# Editing a nanobody against a Mesorhizobium VbhA domain protein

The surface this nanobody covers is mostly helical. A row of glutamates runs between nonpolar side chains and small alanines, with a flexible-looking tail off to one side. It belongs to an antitoxin VbhA domain-containing protein from Mesorhizobium.

Target sequence: MSVTDQALRYGILSAKELALLSRAFDTACRQRLVDDHSLEAEIIAEEIVAAYRHGVRSEDELIKAAGTSSHIG

Starting nanobody: QVQLVESGGGLVQAGGTLKLSCAASGSITDDNSVAWYRQAPGKQRELVASILRLGTTLYADSVKGRFTISKDNAENTLYLRMNSLKPEDTAVYYCKAAAFEDGVLVAYWGQGTQVTVSS

A model of the two together, with the target as the first chain:
Amino acid sequence: MSVTDQALRYGILSAKELALLSRAFDTACRQRLVDDHSLEAEIIAEEIVAAYRHGVRSEDELIKAAGTSSHIG
Amino acid sequence: QVQLVESGGGLVQAGGTLKLSCAASGSITDDNSVAWYRQAPGKQRELVASILRLGTTLYADSVKGRFTISKDNAENTLYLRMNSLKPEDTAVYYCKAAAFEDGVLVAYWGQGTQVTVSS
């Protein structure tokens, strides 16, 4: 499921908002060397949309939010 | 601080079944994404299964049809039922929960439980 598909499921329909989420997703995948059609990419997309739902609006902070999938804490 | 504790691992013959549990010290809600990962010796940790915040389930191709992820929010517990186990499923299995805290997404990881599948 793409970041756009996940955003649409939450009713995020504005072209400006979808463009922001798409840029954050593309950058997050690139920085983490993640194939954008992989399961890891679906997690990244879901994390970015969750951050957006919780009020995060900065592209840089959305990219950082996608960092939860690979760390041992 | 949230702690996750896995249990249910062990030694099982190929074709066997195990059920892993992950108990959380804090609340698990539908606003958490939850997952099981595994790491075999000398390999990178890989996603096994996840339940996303909207309830979509994800499975690695290698486990589809054999493993089932589930959760019980009332009991703060995540599960992985593993059927038709194969030697290549041998790994340490880790549970993960991700929550939004103070404006930041935070992941919590368990310490892992060993699963060993003999041929």
């Amino acid at each position: 499921m793409s970041v756009t598909d996940q955003a649409l499921r939450y009713g995020i329909l504005s072209a400006k908002e979808l463009a922001l989420l798409s840029r954050a997703f593309d950058t997050a995948c690139r920085q983490r060397l993640v194939d954008d059609h992989s399961l890891e990419a679906e997690i990244i997309a879901e994390e970015i949309v969750a951050a957006y739902r919780h009020g995060v609006r900065s592209e840089d902070e959305l990219i950082k939010a996608a960092g939860t999938s690979s760390h041992i804490g | 601080q949230v702690q996750l504790v896995e249990s249910g691992g062990g030694l099982v013959q190929a074709g066997g079944t195990l059920k892993l549990s992950c108990a959380a010290s804090g609340s698990i809600t539908d606003d958490n994404s939850v997952a099981w990962y595994r790491q075999a010796p000398g390999k990178q940790r890989e996603l096994v299964a996840s339940i996303l915040r909207l309830g979509t389930t994800l499975y690695a191709d290698s486990v589809k049809g054999r493993f089932t992820i589930s959760k019980d929010n009332a009991e703060n517990t995540l599960y992985l039922r593993m059927n038709s186990l194969k030697p290549e499923d041998t790994a340490v299995y880790y549970c993960k929960a991700a929550a939004f805290e103070d404006g930041v997404l935070v992941a919590y990881w368990g310490q892992g439980t060993q699963v060993t599948v003999s041929s």

Residues are numbered sequentially along each chain, without an antibody numbering scheme. Every structure and effect described here is computed, and none has been confirmed by experiment.

Each candidate is built on the template, meaning the best design so far, and compared with it. The starting nanobody is the first template, and all edits are to the nanobody.

## L58V

L58V, in CDR2, is predicted to weaken binding sharply. The leucine rests against target E42 and I43, while the valine candidate has no reliable bound pose. Valine is one carbon shorter and may fall short of that surface.

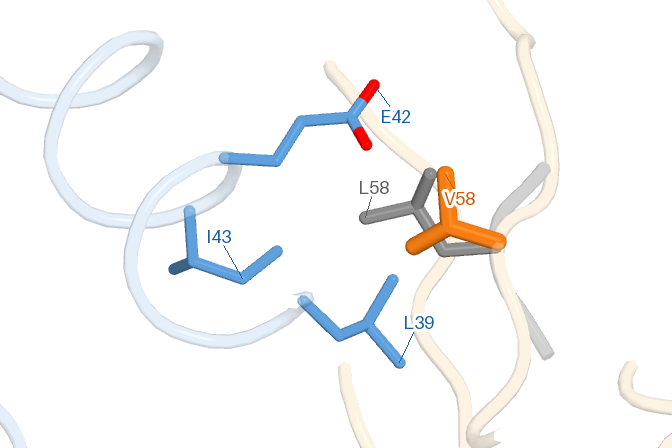
L58V beside target L39, E42 and I43, with the old side chain in gray, the new one in orange and target residues in blue. The close-ups each come from a single predicted structure, whose polar contacts are dashed; the discussion ignores those that don't recur across predictions.

## A107F

With A107F in CDR3, the modelled interaction gets much weaker. The alanine touches target T68, and the new complex is too uncertain to place the ring. The loop in this template may not accommodate the added bulk.

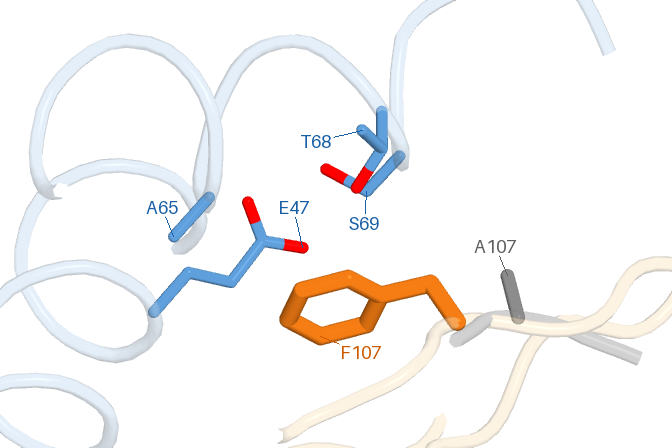
A107F with target E47, A65, T68 and S69.

## L58V, L105I and A107F

Combining L58V, L105I and A107F gives a poorer predicted binder. The new ingredient is at CDR3 position 105, where leucine lies against target E47 and T68. The loss is milder than with either L58V or A107F alone, but no dependable pose emerges to show why.

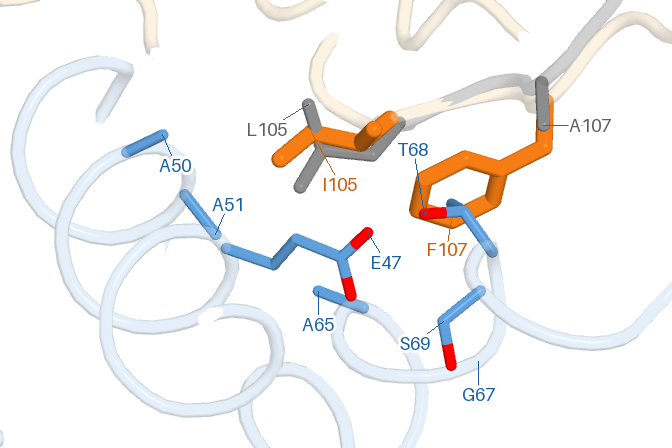
A107F and L105I laid onto the template's pose, near target E47, A51, A65 and T68.

## L52Y

The predicted effect of L52Y is strongly negative. This CDR2 leucine sits against target E46, and tyrosine leaves the docking unresolved. A long, rigid ring may fit poorly so close to the helix.

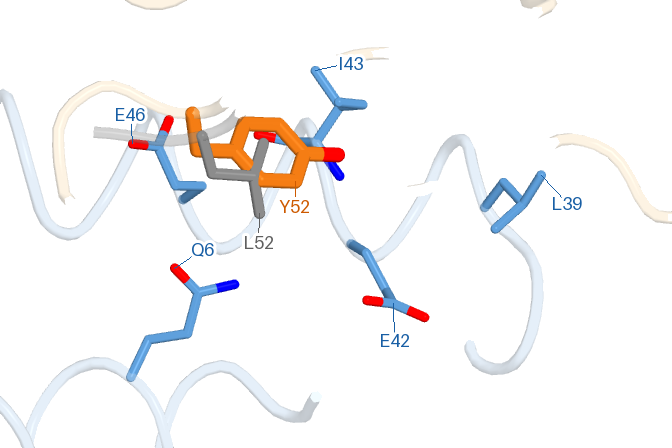
L52Y laid onto the template's pose, near target E42, I43 and E46.

## A107S

A107S leaves predicted binding about the same, so the template keeps its alanine. The contact with target T68 gives way to a light brush against S69, S70 and H71. A small polar residue seems tolerated along this tail without adding much.

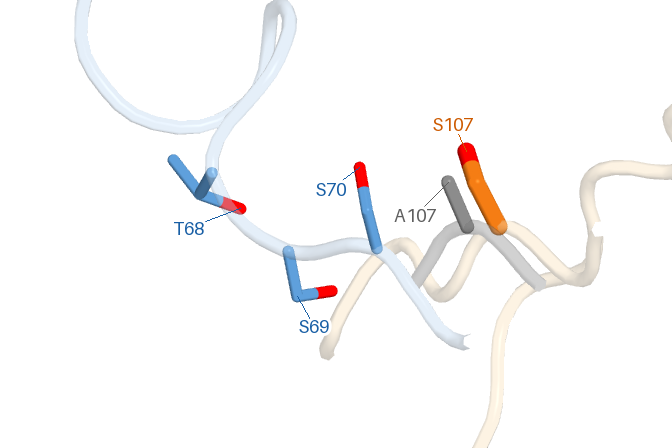
A107S with target T68, S69 and S70.

## L54W

L54W, in CDR2, is predicted to diminish binding greatly. Leucine leans on target R9 and Y10, whose carbon chain and ring make good nonpolar partners. Tryptophan yields no trustworthy pose, perhaps because it is too large for that spot.

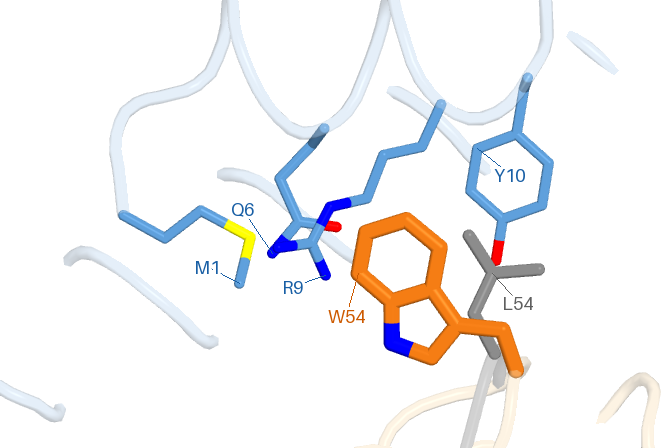
L54W with target M1, Q6, R9 and Y10.

## R53T, L54D and L105G

Together, R53T, L54D and L105G make a far poorer predicted binder. In the template, the nanobody's CDR2 residue R53 pairs its charge with target E46, hydrogen-bonds to it through the backbone, and lies against A50. The edits remove that charge and both leucines' nonpolar side chains. The resulting pose is uncertain, and no single edit can be blamed.

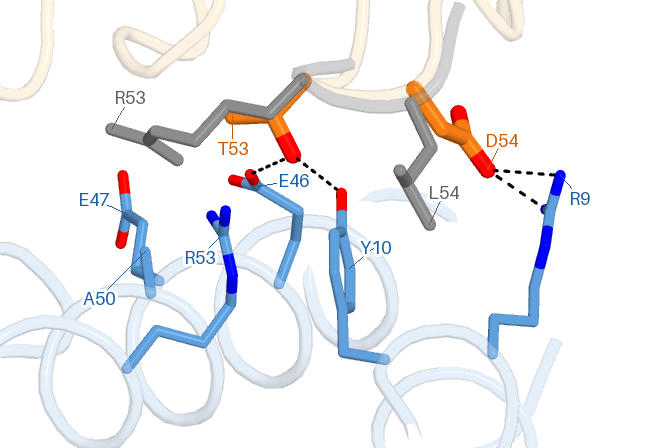
R53T and L54D with target R9, Y10, E46 and A50.

## F100L

The modelled interaction gets far weaker with F100L. This CDR3 phenylalanine covers target A51, H54 and V56, whereas the leucine candidate finds no convincing pose. Being nonpolar is apparently not enough here, and the broad, flat ring may matter.

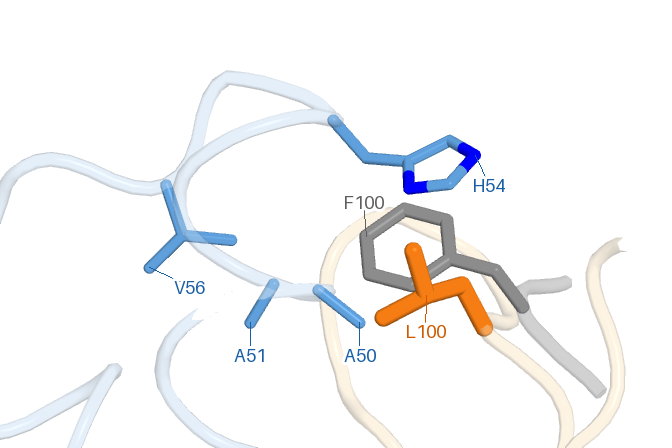
F100L with target A50, A51, H54 and V56.

## K96T, F100H and L105M

K96T, F100H and L105M, all in CDR3, are jointly predicted to weaken binding severely. They remove the lysine's salt bridge to target E47, put a polar ring in place of F100, and make residue 105 more flexible. The complex cannot be placed reliably, and the effects cannot be separated.

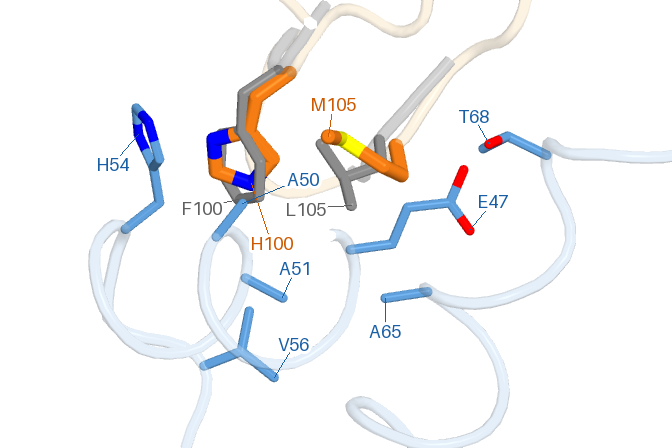
L105M and F100H laid onto the template's pose, near target E47, A51, H54 and T68.

## F100H

On its own, F100H has a large negative predicted effect, again without a settled pose. It could therefore account for the previous result. Histidine is aromatic but smaller and more polar, which probably suits target A51 and V56 poorly.

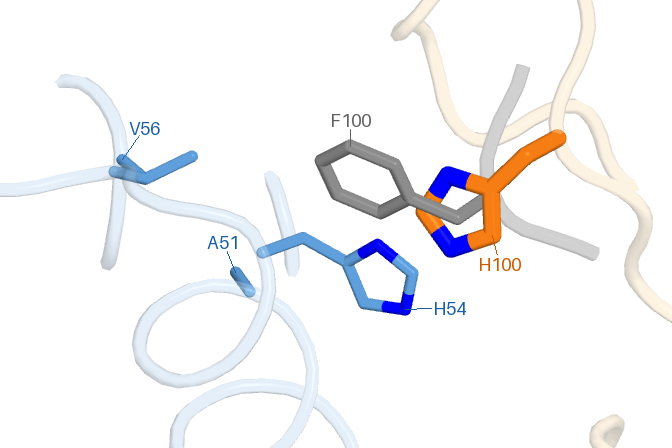
F100H laid onto the template's pose, near target A51, H54 and V56.

## F100Y

F100Y is predicted to diminish binding, though less than leucine or histidine does. Tyrosine keeps the contact with target H54 but loses A51 and V56. Taken together, these substitutions suggest the site prefers a six-membered aromatic ring with no polar tip.

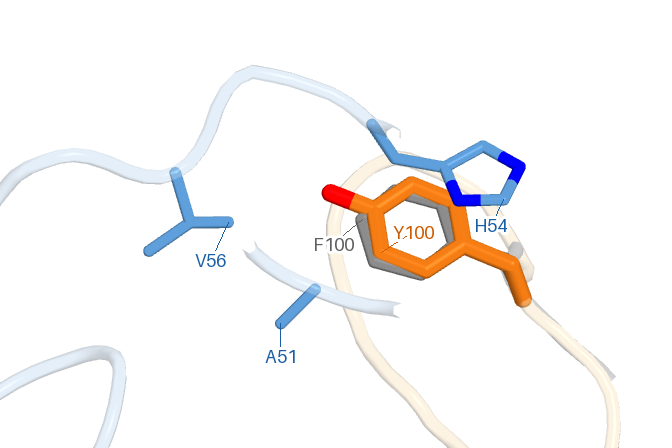
F100Y with target A51, H54 and V56.

## L52M, F100L and A107L

The candidate carrying L52M, F100L and A107L is a much poorer predicted binder. It alters the side chains facing target E46, H54 and T68, and its docking is unclear. F100L alone already causes a large loss, so little can be learned about the other edits.

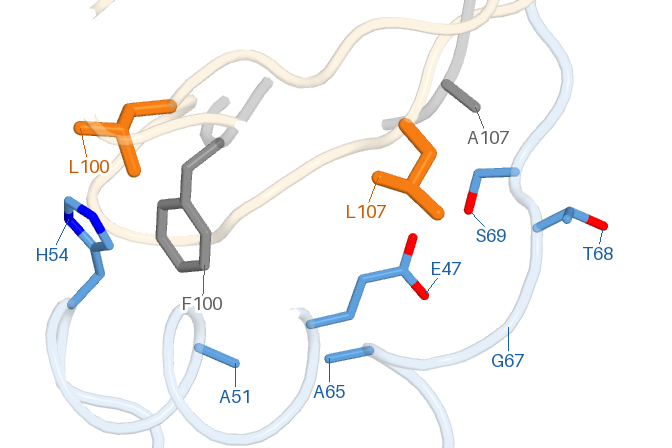
A107L and F100L with target E47, A51, H54 and T68.

## L105I

L105I by itself is predicted to strengthen binding, and this candidate becomes the template. Isoleucine stays against target E47, lets go of T68, and forms a backbone-to-backbone hydrogen bond with A65. Nanobody V104 now meets A65 too, and nanobody Q111 hydrogen-bonds to the backbone of target G73.

There are costs. The salt bridges from nanobody D31 to target R53 and from nanobody K96 to target E47 disappear, as does the contact between nanobody A107 and target T68. Isoleucine branches close to the backbone, so it may favor a CDR3 shape that fits better overall.

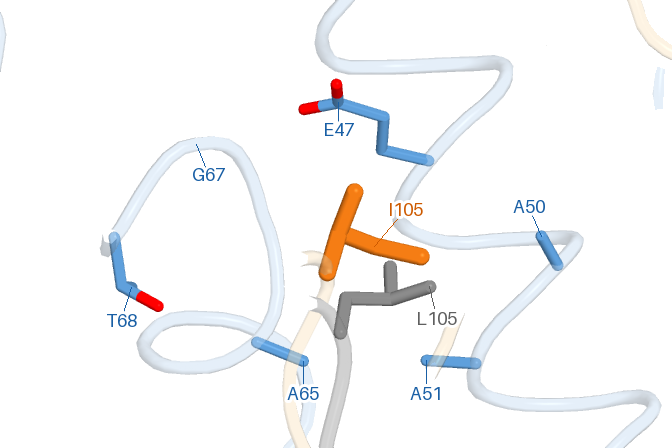
L105I with target E47, A51, A65 and T68.

## R53I, A98S and Y108F

With R53I, A98S and Y108F, the modelled interaction gets much weaker. In the template, CDR3 residues A98 and Y108 graze target E47 and rest on H71, respectively. No firm pose results. Losing the arginine's salt bridge to target E46 is a plausible cause, though it is not isolated.

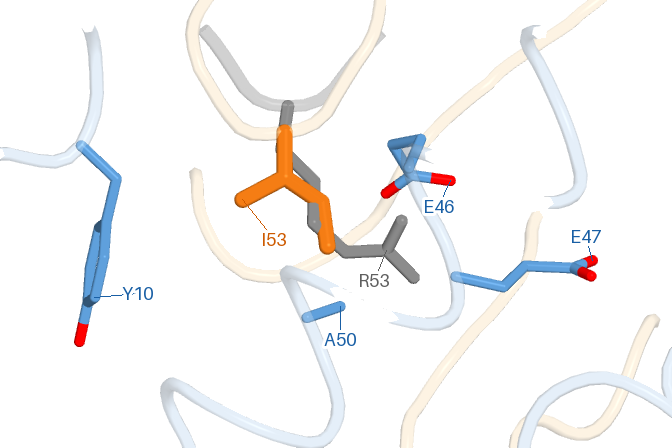
R53I with target Y10, E46, E47 and A50.

## A98S, V104T and A107F

A98S, V104T and A107F together are predicted to boost binding, and all are carried into the new template. The serine hydroxyl hydrogen-bonds to target E47, which alanine only grazed. Threonine loosens the contact with target A65. Position 107, previously holding target S69 and H71 through backbone hydrogen bonds, now lays a ring against E47, A66 and G67.

Nanobody R53 also gains a salt bridge to target E47, while nanobody I105 trades E47 and its backbone bond to A65 for contact with A51. No one edit can take the credit. Still, A107F was strongly unfavorable alone in the starting design, so its effect appears to depend on the surrounding residues.

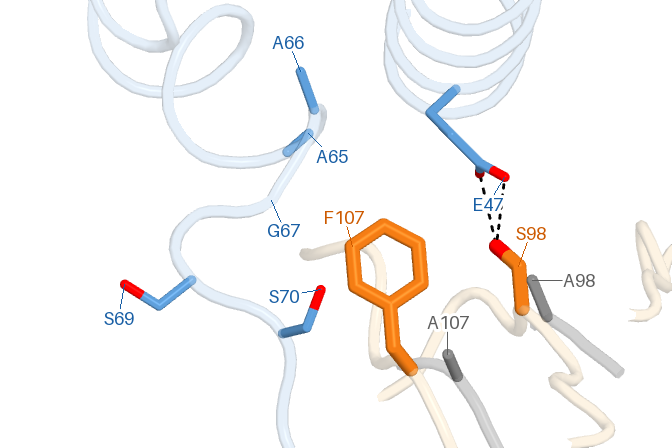
A107F and A98S with target E47, A65, A66 and G67.

## G103W

G103W, in CDR3, makes no clear difference to predicted binding and is not kept. Glycine only skims target V56, while tryptophan covers G55 and V56 and hydrogen-bonds to E61. Nanobody I105 also regains target E47. The contacts do not explain why these additions bring no benefit.

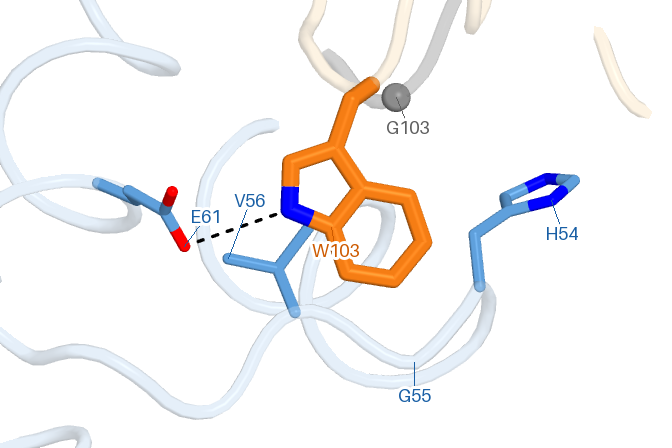
G103W with target H54, G55, V56 and E61.

## D30S, R53F and F100Y

The predicted effect of D30S, R53F and F100Y is strongly negative, and the bound arrangement is uncertain. D30, in CDR1, has no consistent target partner. R53F removes the salt bridges to target E46 and E47, and F100Y was unfavorable on an earlier template, so either could contribute.

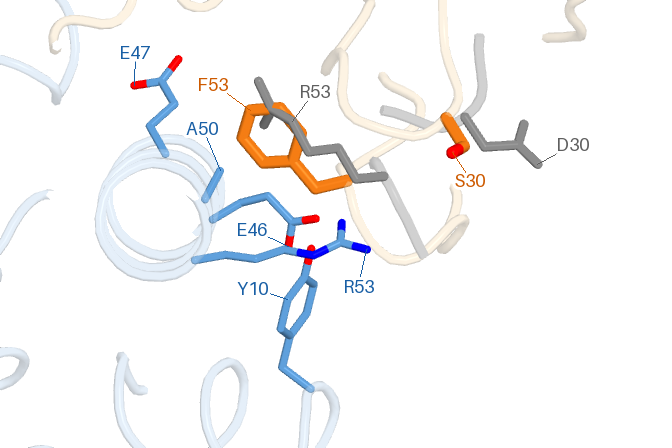
R53F and D30S with target Y10, E46, E47 and R53.

## S98N

S98N is predicted to weaken binding considerably. Asparagine keeps the hydrogen bond to target E47 and presses against that residue as well, while nanobody I105 shifts from target A51 to E47. The larger side chain may disturb the loop's fit, although the contacts alone do not account for so big a loss.

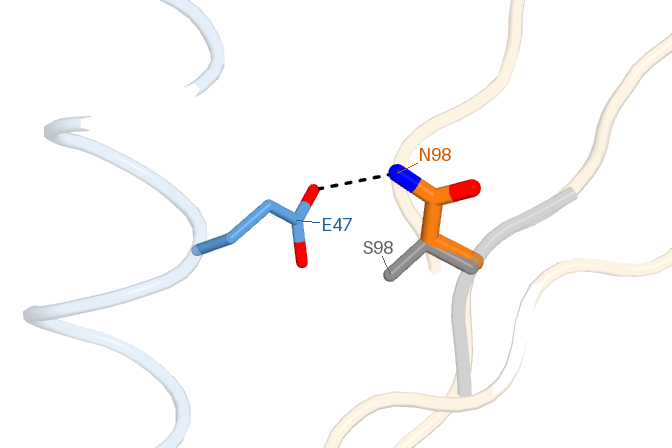
S98N with target E47.

## L52G, R53K and S98G

L52G, R53K and S98G produce a far poorer predicted binder, with no credible pose. The glycines remove the leucine's contact with target E46 and the serine's hydrogen bond to E47. Lysine keeps the positive charge, but with these companions, the candidate cannot show whether it could replace arginine.

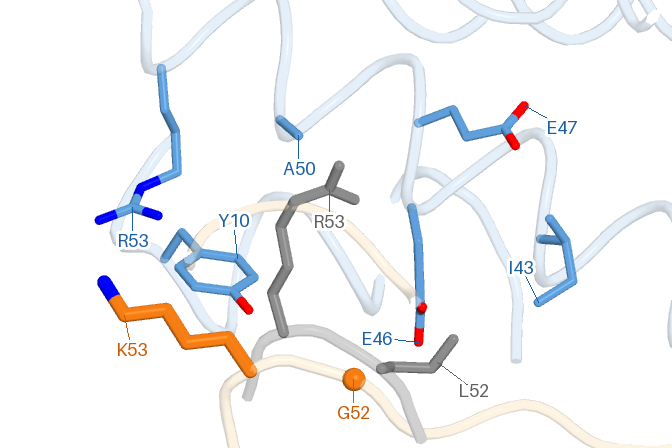
R53K and L52G with target I43, E46, E47 and A50.

## What the target wants from a binder

The best design carries A98S, V104T, L105I and A107F. It is a much better predicted binder than the starting nanobody, and its interface is modelled with confidence.

Final nanobody: QVQLVESGGGLVQAGGTLKLSCAASGSITDDNSVAWYRQAPGKQRELVASILRLGTTLYADSVKGRFTISKDNAENTLYLRMNSLKPEDTAVYYCKASAFEDGTIVFYWGQGTQVTVSS

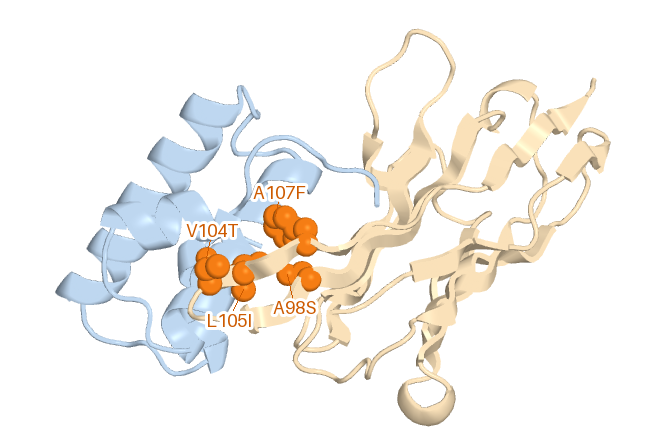
The whole final complex, with the target in pale blue, the nanobody in pale orange and side chains that differ from the start as orange spheres.

At the center, the predictions favor a positive charge and a small hydrogen-bond donor facing target E46 and E47. Nanobody R53 and S98 supply these. Every candidate that replaces the arginine fares far worse, though always alongside other edits, and asparagine is a poor substitute for the serine.

Around that center, they favor nonpolar side chains of the appropriate size. In CDR2, that means leucines at 52, 54 and 58, against target E46, R9 and Y10, and E42, respectively. In CDR3, it means phenylalanine at 100 over target A51, H54 and V56, and isoleucine at 105 against A51 and A65. Phenylalanine at 107 is favored only in company with the other retained edits.

The modelled interface is completed by nanobody D31 pairing with target R53 and H54, framework L47 on target L39 and I43, and framework W109 along the target's tail at H71 to G73. None of these nanobody positions is tested by an edit.

The predictions argue against large aromatics at 52 or 54, shortening L58, and replacing F100 even with its close relatives. They also caution against judging an edit by the contacts it adds, or assuming that its effect will carry over from one template to another.